Reading a minibinder's interface with GspG

The target is General secretion pathway protein GspG from unclassified Acidobacteriota, possibly one domain of it: MLRSTPRLILSFFISTALIGCCQLSPTRAKEDVLRQDLKTLRDEIDNYTRDKEKRPTSLQDLVDSGYLRKIPKDPFTGSADTWRIEDADRPISLDETEPGISNVHSGSNRVGTDGTRYSTW

The starting design is a 90-residue minibinder with three helices: DVVAVLLRWYRSMDRFLQPLKKNKDGKRRKAYRRLMSPFQDFKDAMLEFLDEEEADGDGDEGSRRRKLRLAIRAFLLFLKFIRFAIRALA

Predicted starting complex, target first:
């Protein structure tokens, strides 16, 4: 099974070369990126919190500890510096005085294609 | 449509990464980390392409050349991702 791994990987990606006639606006493509960025950031916050037994104090903590290669650029602000941080209500343990980051949101208040603002996603 | 192609490649790489991300096996976690570099570089190139596409320009020659360069870069990064995936799991 491992000897067929390169063929399976190549077959998996070659199938994407058979692109249909789907038309997609840049805005909807950026929305997919935003959804994935939020998921990735939230997952790595959770991974950091579980591994360190404390929440990160900034997104840079994730990069410094090796959980992220870099803070992703928000597709609607164009900057990695504009993510909005949501602090937890309380620290993970009694040893911590600061609650840390529990969630992250887009820095953009623009209304998305579903009628909701990106900052609420 | 180039936007659709780029998004399909992005989604393919993302789907490939998801099992590696969830698994705490040290080998799969290391592979995930190696693949994140070309993946994030691809994402950056795709976002720059999308920004150029959204610009209200009339598709002047400069804009078309910039978009072409970004599409070629994204393609090469997609191939780099595939090469790294093969090496990481071989």
């Amino acid at each position: 099974m491992l000897r067929s791994t390169p063929r399976l990987i190549l077959s998996f990606f070659i199938s994407t070369a058979l692109i249909g006639c789907c038309q997609l606006s840049p805005t909807r493509a950026k929305e997919d990126v935003l959804r994935q960025d939020l998921k990735t950031l939230r997952d790595e916050i959770d991974n950091y919190t579980r591994d360190k037994e404390k929440r990160p104090t900034s997104l840079q903590d994730l990069v410094d500890s090796g959980y992220l290669r870099k803070i992703p650029k928000d597709p609607f602000t164009g900057s990695a510096d504009t993510w909005r941080i949501e602090d937890a209500d309380r620290p993970i343990s009694l040893d911590e005085t600061e609650p840390g980051i529990s969630n992250v949101h887009s820095g953009s208040n623009r209304v998305g294609t579903d009628g909701t603002r990106y900052s609420t996603w | 449509d180039v936007v659709a192609v780029l998004l399909r490649w992005y989604r393919s790489m993302d789907r490939f990464l998801q099992p590696l991300k969830k698994n705490k096996d040290g080998k799969r976690r290391k592979a995930y980390r190696r693949l994140m570099s070309p993946f994030q570089d691809f994402k950056d190139a795709m976002l720059e392409f999308l920004d150029e596409e959204e610009a209200d320009g009339d598709g002047d020659e400069g804009s078309r050349r910039r978009k072409l360069r970004l599409a070629i870069r994204a393609f090469l990064l997609f191939l780099k991702f595939i090469r790294f995936a093969i090496r990481a799991l071989a």

All structures and binding outcomes here come from computer prediction, and none has been measured in an assay.

The site on the target combines a greasy helical stretch around I9, F12 and F13, a loop containing Q23 and L24, and a more polar helix running from P26 through K30, V33 and Q36 to E44. Target R69, K70 and P75 lie in a further loop. Each design is compared with the reference, the best so far, which is initially the starting design. All swaps are in the binder.

1. Does L7→N/Y10→P raise, lower or preserve predicted binding? It lowers it sharply. In the reference, binder L7 rests against target L24, A29 and D32, and binder Y10 against target V33 and Q36. The variant has no reliable pose. Asparagine is a polar substitute on a largely greasy patch, and proline tends to disrupt helices, so either swap could unseat the first helix.

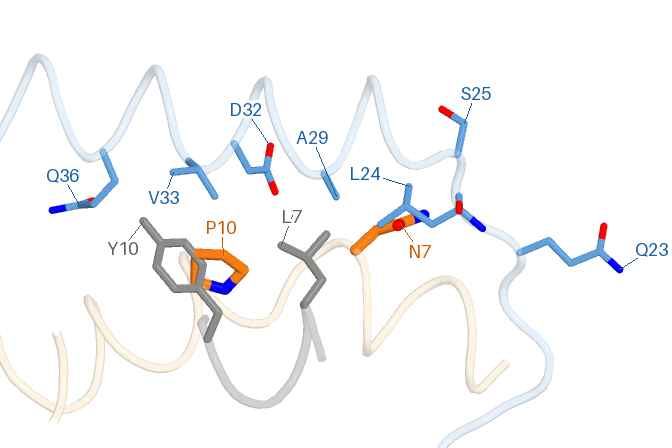
L7→N/Y10→P, laid onto the earlier pose near target L24, A29, D32, V33 and Q36, with old side chains gray, new ones orange and target residues blue. The close-ups each come from a single predicted structure, whose polar contacts are dashed; the text follows the consensus of the predictions, so the two can differ.

2. Is Q18→D/Y32→F/D44→E/E54→D a weaker or stronger partner? Much weaker, the prediction suggests, with no dependable placement. Binder Q18 and Y32 only graze the target. Binder D44, however, pairs with target K70, while E54 lies against target P26, hydrogen-bonds to T27 and pairs with K30. Both acidic swaps keep their charge but change their reach, which may matter here.

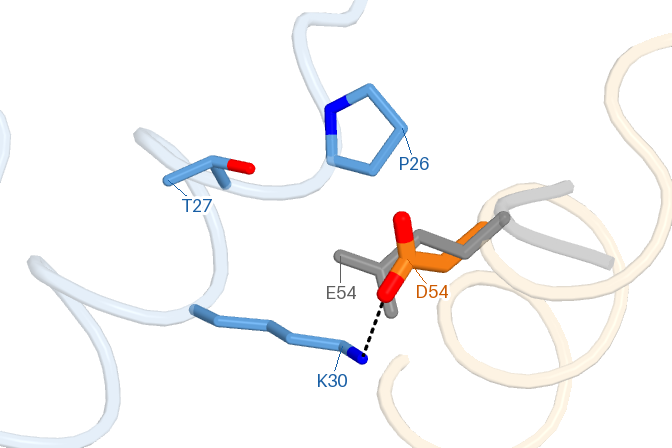
E54→D beside target P26, T27 and K30.

3. Does Q18→L/E54→Y help or harm modelled binding? It harms it greatly. Binder Y54 still touches target P26 but loses glutamate's hydrogen bond to T27 and salt bridge to K30, while L18 makes no lasting contact. The binder's N-terminus also releases target L24. With the previous design, this hints that position 54 needs both length and negative charge.

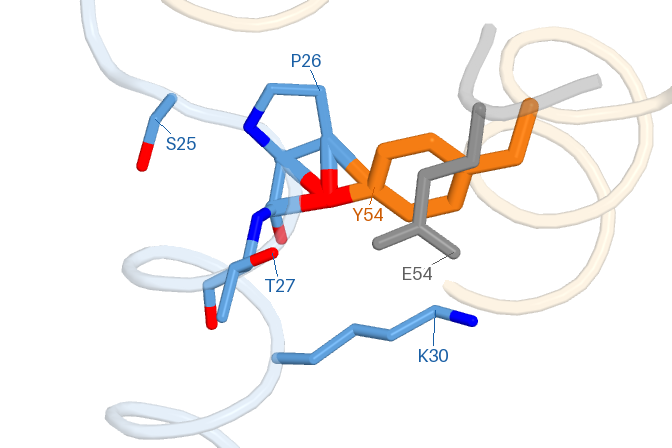
E54→Y beside target S25, P26, T27 and K30.

4. Does L47→W/I82→L raise, lower or preserve computed affinity? It lowers it steeply, leaving no trustworthy pose. Binder L47 in the second helix fits against target V33 and P75, and I82 in the third meets target F13. Tryptophan may be too bulky for leucine's place, though the reshaped side chain at 82 could contribute.

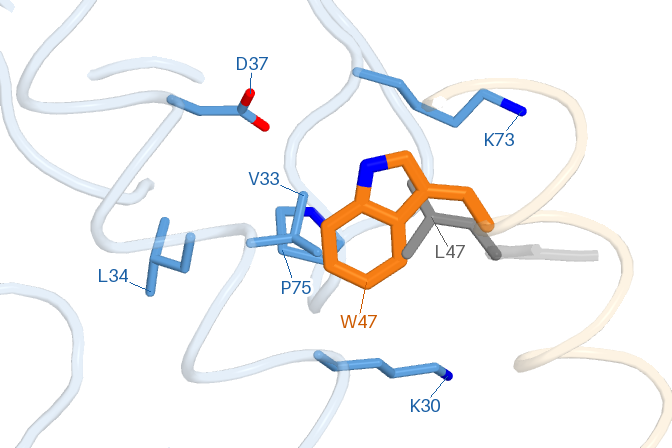
L47→W among target K30, V33, L34, D37, K73 and P75.

5. Is D1→N/R8→S/Q40→N/I86→R a weaker or stronger partner? Apparently neither, by prediction, so the reference stays. Binder N1 keeps the contact with target Q23 and the hydrogen bond to L24's backbone, and N40 still meets target K70. Binder position 8 leaves target I19, and 86 leaves P6, I9 and L10. Other packing loosens too, but new salt bridges, from binder K21 to target E44 and binder E54 to target R110, may compensate.

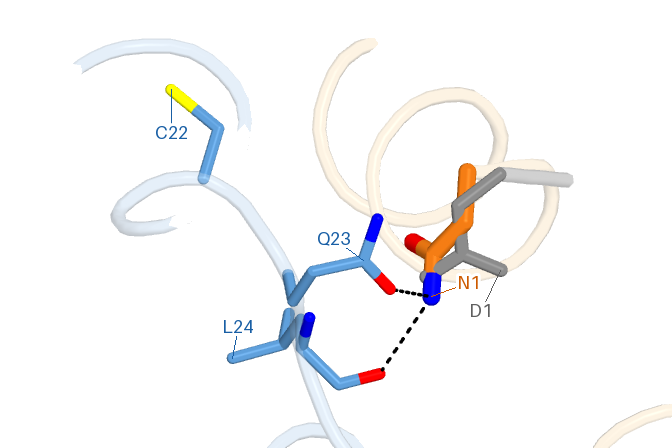
D1→N beside target C22, Q23 and L24.

6. Does V5→I/Y10→F/K21→E/Y32→H help or harm predicted binding? It harms it badly, and no convincing complex emerges. In the reference, binder V5 touches target I19, Y10 covers V33 and Q36, and Y32 brushes E44. Binder K21 pairs with target D43, so glutamate there could turn attraction into repulsion. The loss of tyrosine's hydroxyl at 10 is another candidate.

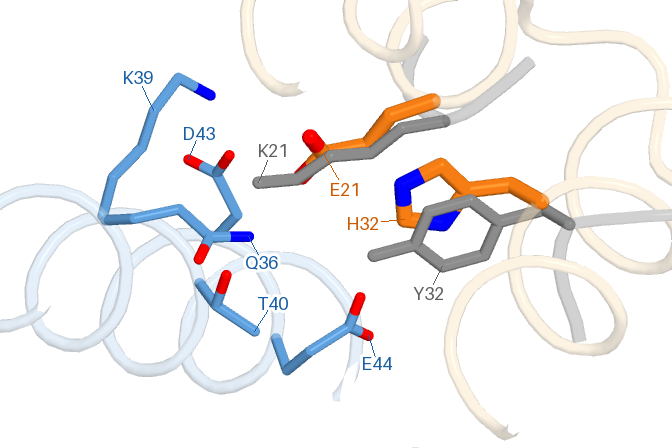
K21→E/Y32→H near target Q36, K39, D43 and E44.

7. Does R29→V/L47→F raise, lower or preserve modelled binding? It lowers it severely, with no credible pose. Valine cannot form binder R29's salt bridge to target E44, and phenylalanine puts a rigid ring where leucine meets target V33 and P75. Crowding at 47 is again plausible, but cannot be separated from the lost charge.

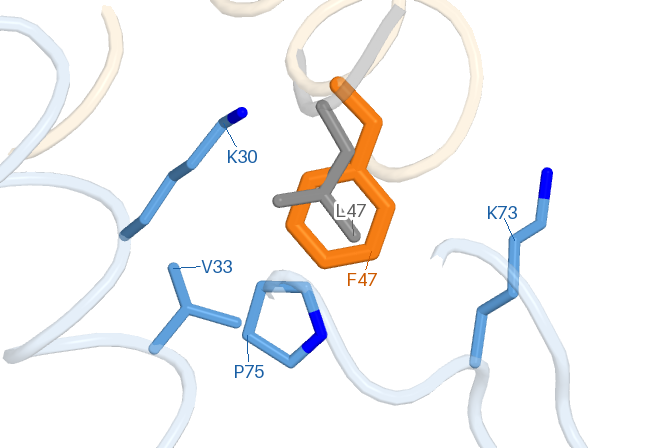
L47→F among target K30, V33, K73 and P75.

8. Is P19→F/L50→F a weaker or stronger partner? Stronger, the prediction suggests, and it becomes the reference with both swaps. Binder F50 keeps leucine's contacts with target A29 and K30 but gives up P26. Position 19 has no persistent target contact before or after, although removing proline may steady the first helix. Binder K21 switches from target D43 to E44, escaping the like charge of K39, and binder E54 gains a salt bridge to target R110.

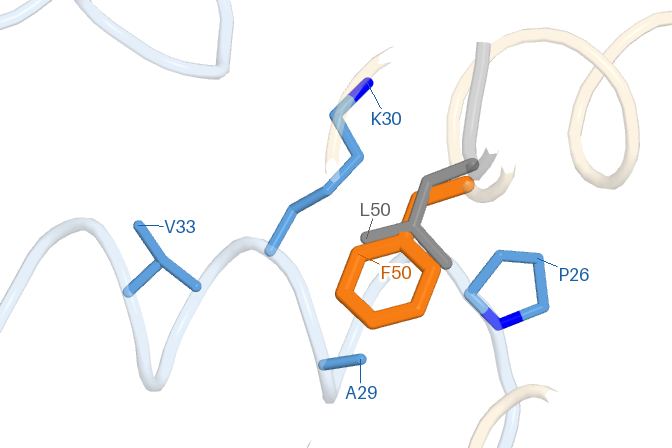
L50→F beside target P26, A29, K30 and V33.

9. Does D1→N/W9→G/F50→L/I82→V help or harm computed binding? It harms it. Binder L50 regains target P26, but the shorter V82 loses target F13, and N1 keeps its hydrogen bond while slipping off target Q23. Binder W9 only skimmed target A17, yet glycine may loosen its helix, and binder F16 does lose target I9. Reduced hydrophobic packing is a reasonable reading, with no single swap established as the cause.

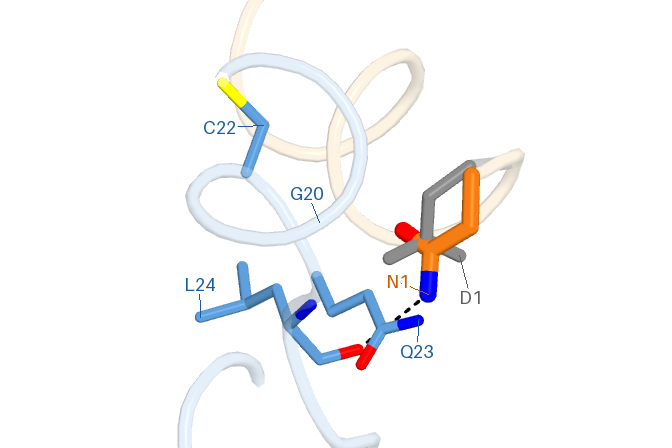
D1→N near target G20, C22, Q23 and L24.

10. Does L47→P/F50→V raise, lower or preserve predicted affinity? It lowers it drastically, and the placement becomes uncertain. In the reference, binder L47 and F50 cover target V33, A29 and K30. Both replacements are smaller and less suited to a helix, especially proline, so this packing surface probably loses its shape.

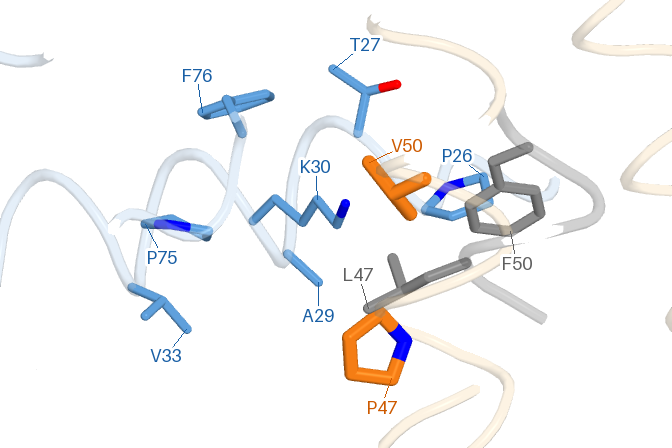
L47→P/F50→V near target P26, A29, K30, V33 and P75.

11. Is M13→Q/D14→V/M36→Q/S37→D a weaker or stronger partner? Stronger, as modelled, and all four swaps pass into the new reference. Binder S37 had no stable contact, whereas D37 forms a salt bridge with target R69. Binder Q36 settles against that arginine, which methionine only grazed. Binder V14 loses aspartate's hydrogen bond to target Q36 but keeps the packing, and position 13 still just brushes target F13. Better complementarity around R69 is a likely explanation, though it is not tested alone.

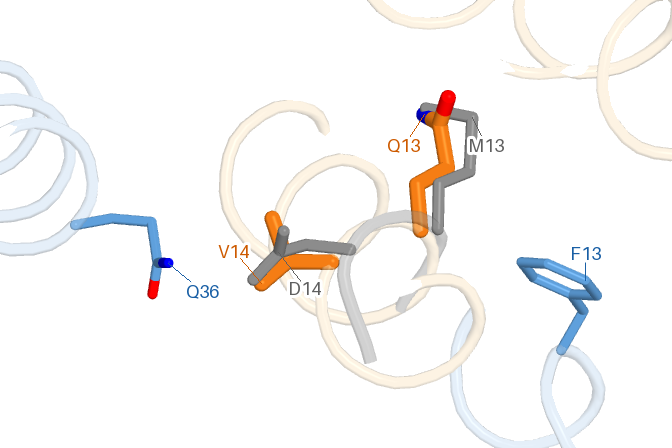
M13→Q/D14→V beside target F13 and Q36.

12. Does D1→Y/R8→Q help or harm predicted binding? It harms it considerably. Binder Y1 moves to target C22, abandoning Q23 and the hydrogen bond to L24's backbone. Binder position 8 goes from glancing contact with target S15 and T16 to resting on G20. Since an earlier design tolerated asparagine and serine at these positions, the bulky ring may be displacing this end of the binder.

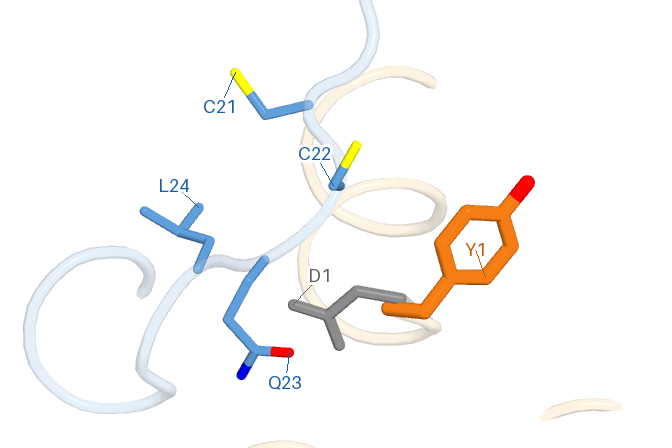
D1→Y beside target C21, C22, Q23 and L24.

13. Does R15→E/Q36→N raise, lower or preserve modelled affinity? It lowers it sharply, with no reliable pose. Binder R15 only skims target F12 and S15, while binder Q36 lies against target R69. Asparagine may fall short of the arginine, or the charge reversal may disturb the binder itself. These modest contacts do not readily explain so large a drop.

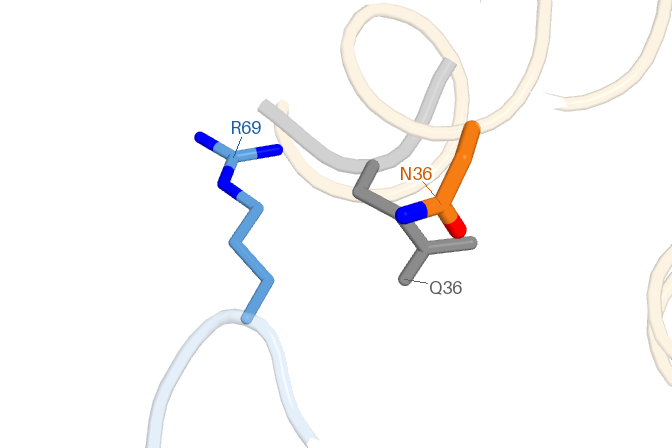
Q36→N beside target R69.

14. Is L47→K/I86→L a weaker or stronger partner? Far weaker, by prediction. Binder K47 leaves target V33 for P75 and brings a positive charge close to target K30. The nearby salt bridges rearrange: binder D44 moves from target K70 to K73, and binder D37 picks up K70. Binder L86 keeps target I9 and adds P6, so the lysine is the likelier cause.

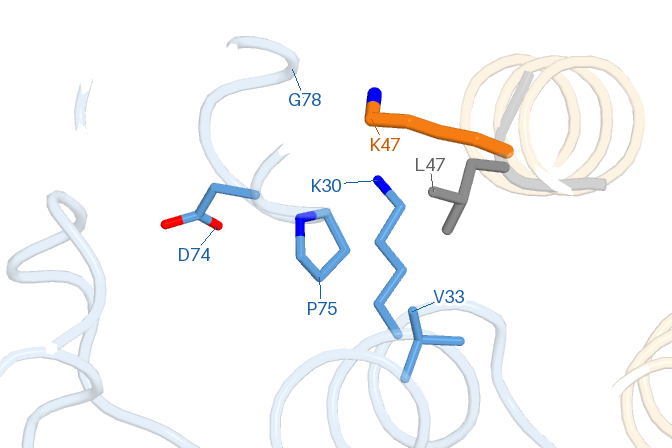
L47→K near target K30, V33, D74 and P75.

15. Does D1→S/F16→V/K21→R/I72→R help or harm computed binding? Neither, really, and the reference stands. Binder R21 preserves the salt bridge to target E44, and position 72 stays clear of the target. Binder S1 retains target Q23 without the hydrogen bond to L24, suggesting that bond is dispensable. Binder V16 gives up target I9, F12 and F13, and binder F81 also loses F13. The contacts do not explain why this costs so little.

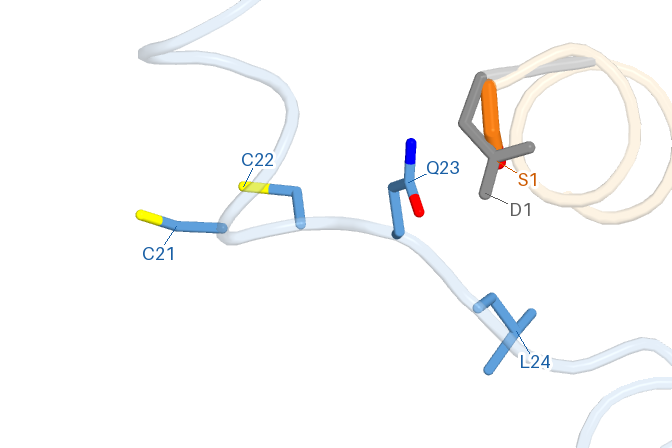
D1→S beside target C21, C22, Q23 and L24.

16. Does F16→L/F19→W raise, lower or preserve predicted binding? It roughly preserves it, leaving the reference unchanged. In the reference, binder F16 meets target I9, F12 and F13, and F19 has come to rest on target L8 and F12. Neither replacement holds a consistent contact, which suggests that these rings contribute less than their packing implies.

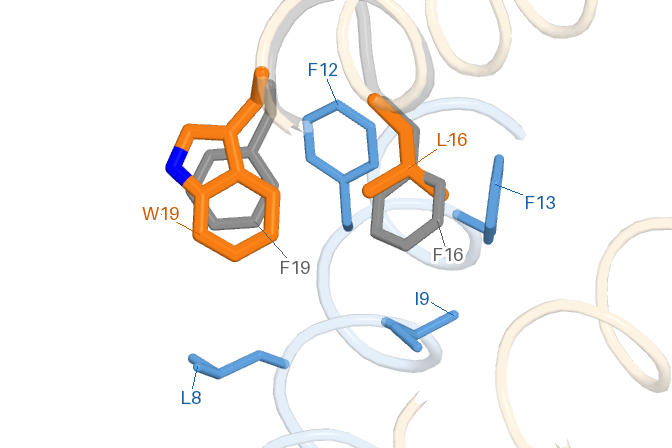
F16→L/F19→W beside target L8, I9, F12 and F13.

The best design overall is design 11, which carries P19→F/L50→F/M13→Q/D14→V/M36→Q/S37→D. It has a confidently modelled interface and is predicted to bind better than the starting design.

Its sequence is: DVVAVLLRWYRSQVRFLQFLKKNKDGKRRKAYRRLQDPFQDFKDAMLEFFDEEEADGDGDEGSRRRKLRLAIRAFLLFLKFIRFAIRALA

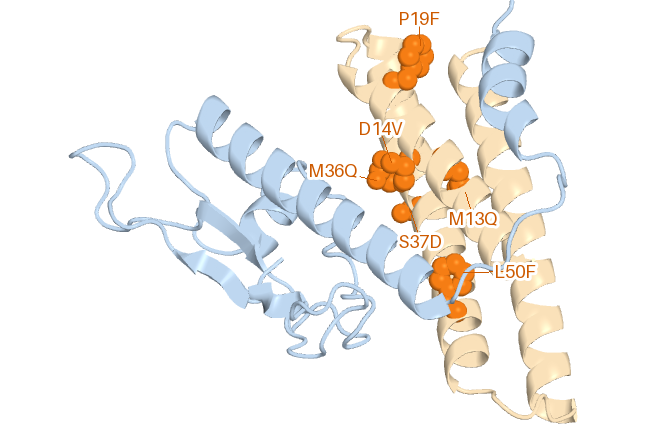
The final complex, with the target pale blue, the binder pale orange and side chains that differ from the start as orange spheres.

What does this target want from a binder? Every design combines swaps, so the lessons for single positions are inferences. The predictions favor hydrophobic cover for target L24, A29 and V33, supplied by binder L7, Y10, L47 and F50. On the third helix, they favor keeping binder F78, F81 and I82 against target F13. Around this packing, they favor complementary charges: binder D37 for target R69, with binder Q36 alongside; D44 for target K70; D51 and the long E54 for target K30; R11 for target D32; and lysine or arginine at 21 for target E44.

The predictions leave room at binder positions 16 and 86, and accept small polar residues at 1. They disfavor designs with proline at 10 or 47, an aromatic ring or positive charge at 47, tyrosine at 1, an acid at 21, or a shorter or uncharged side chain at 54.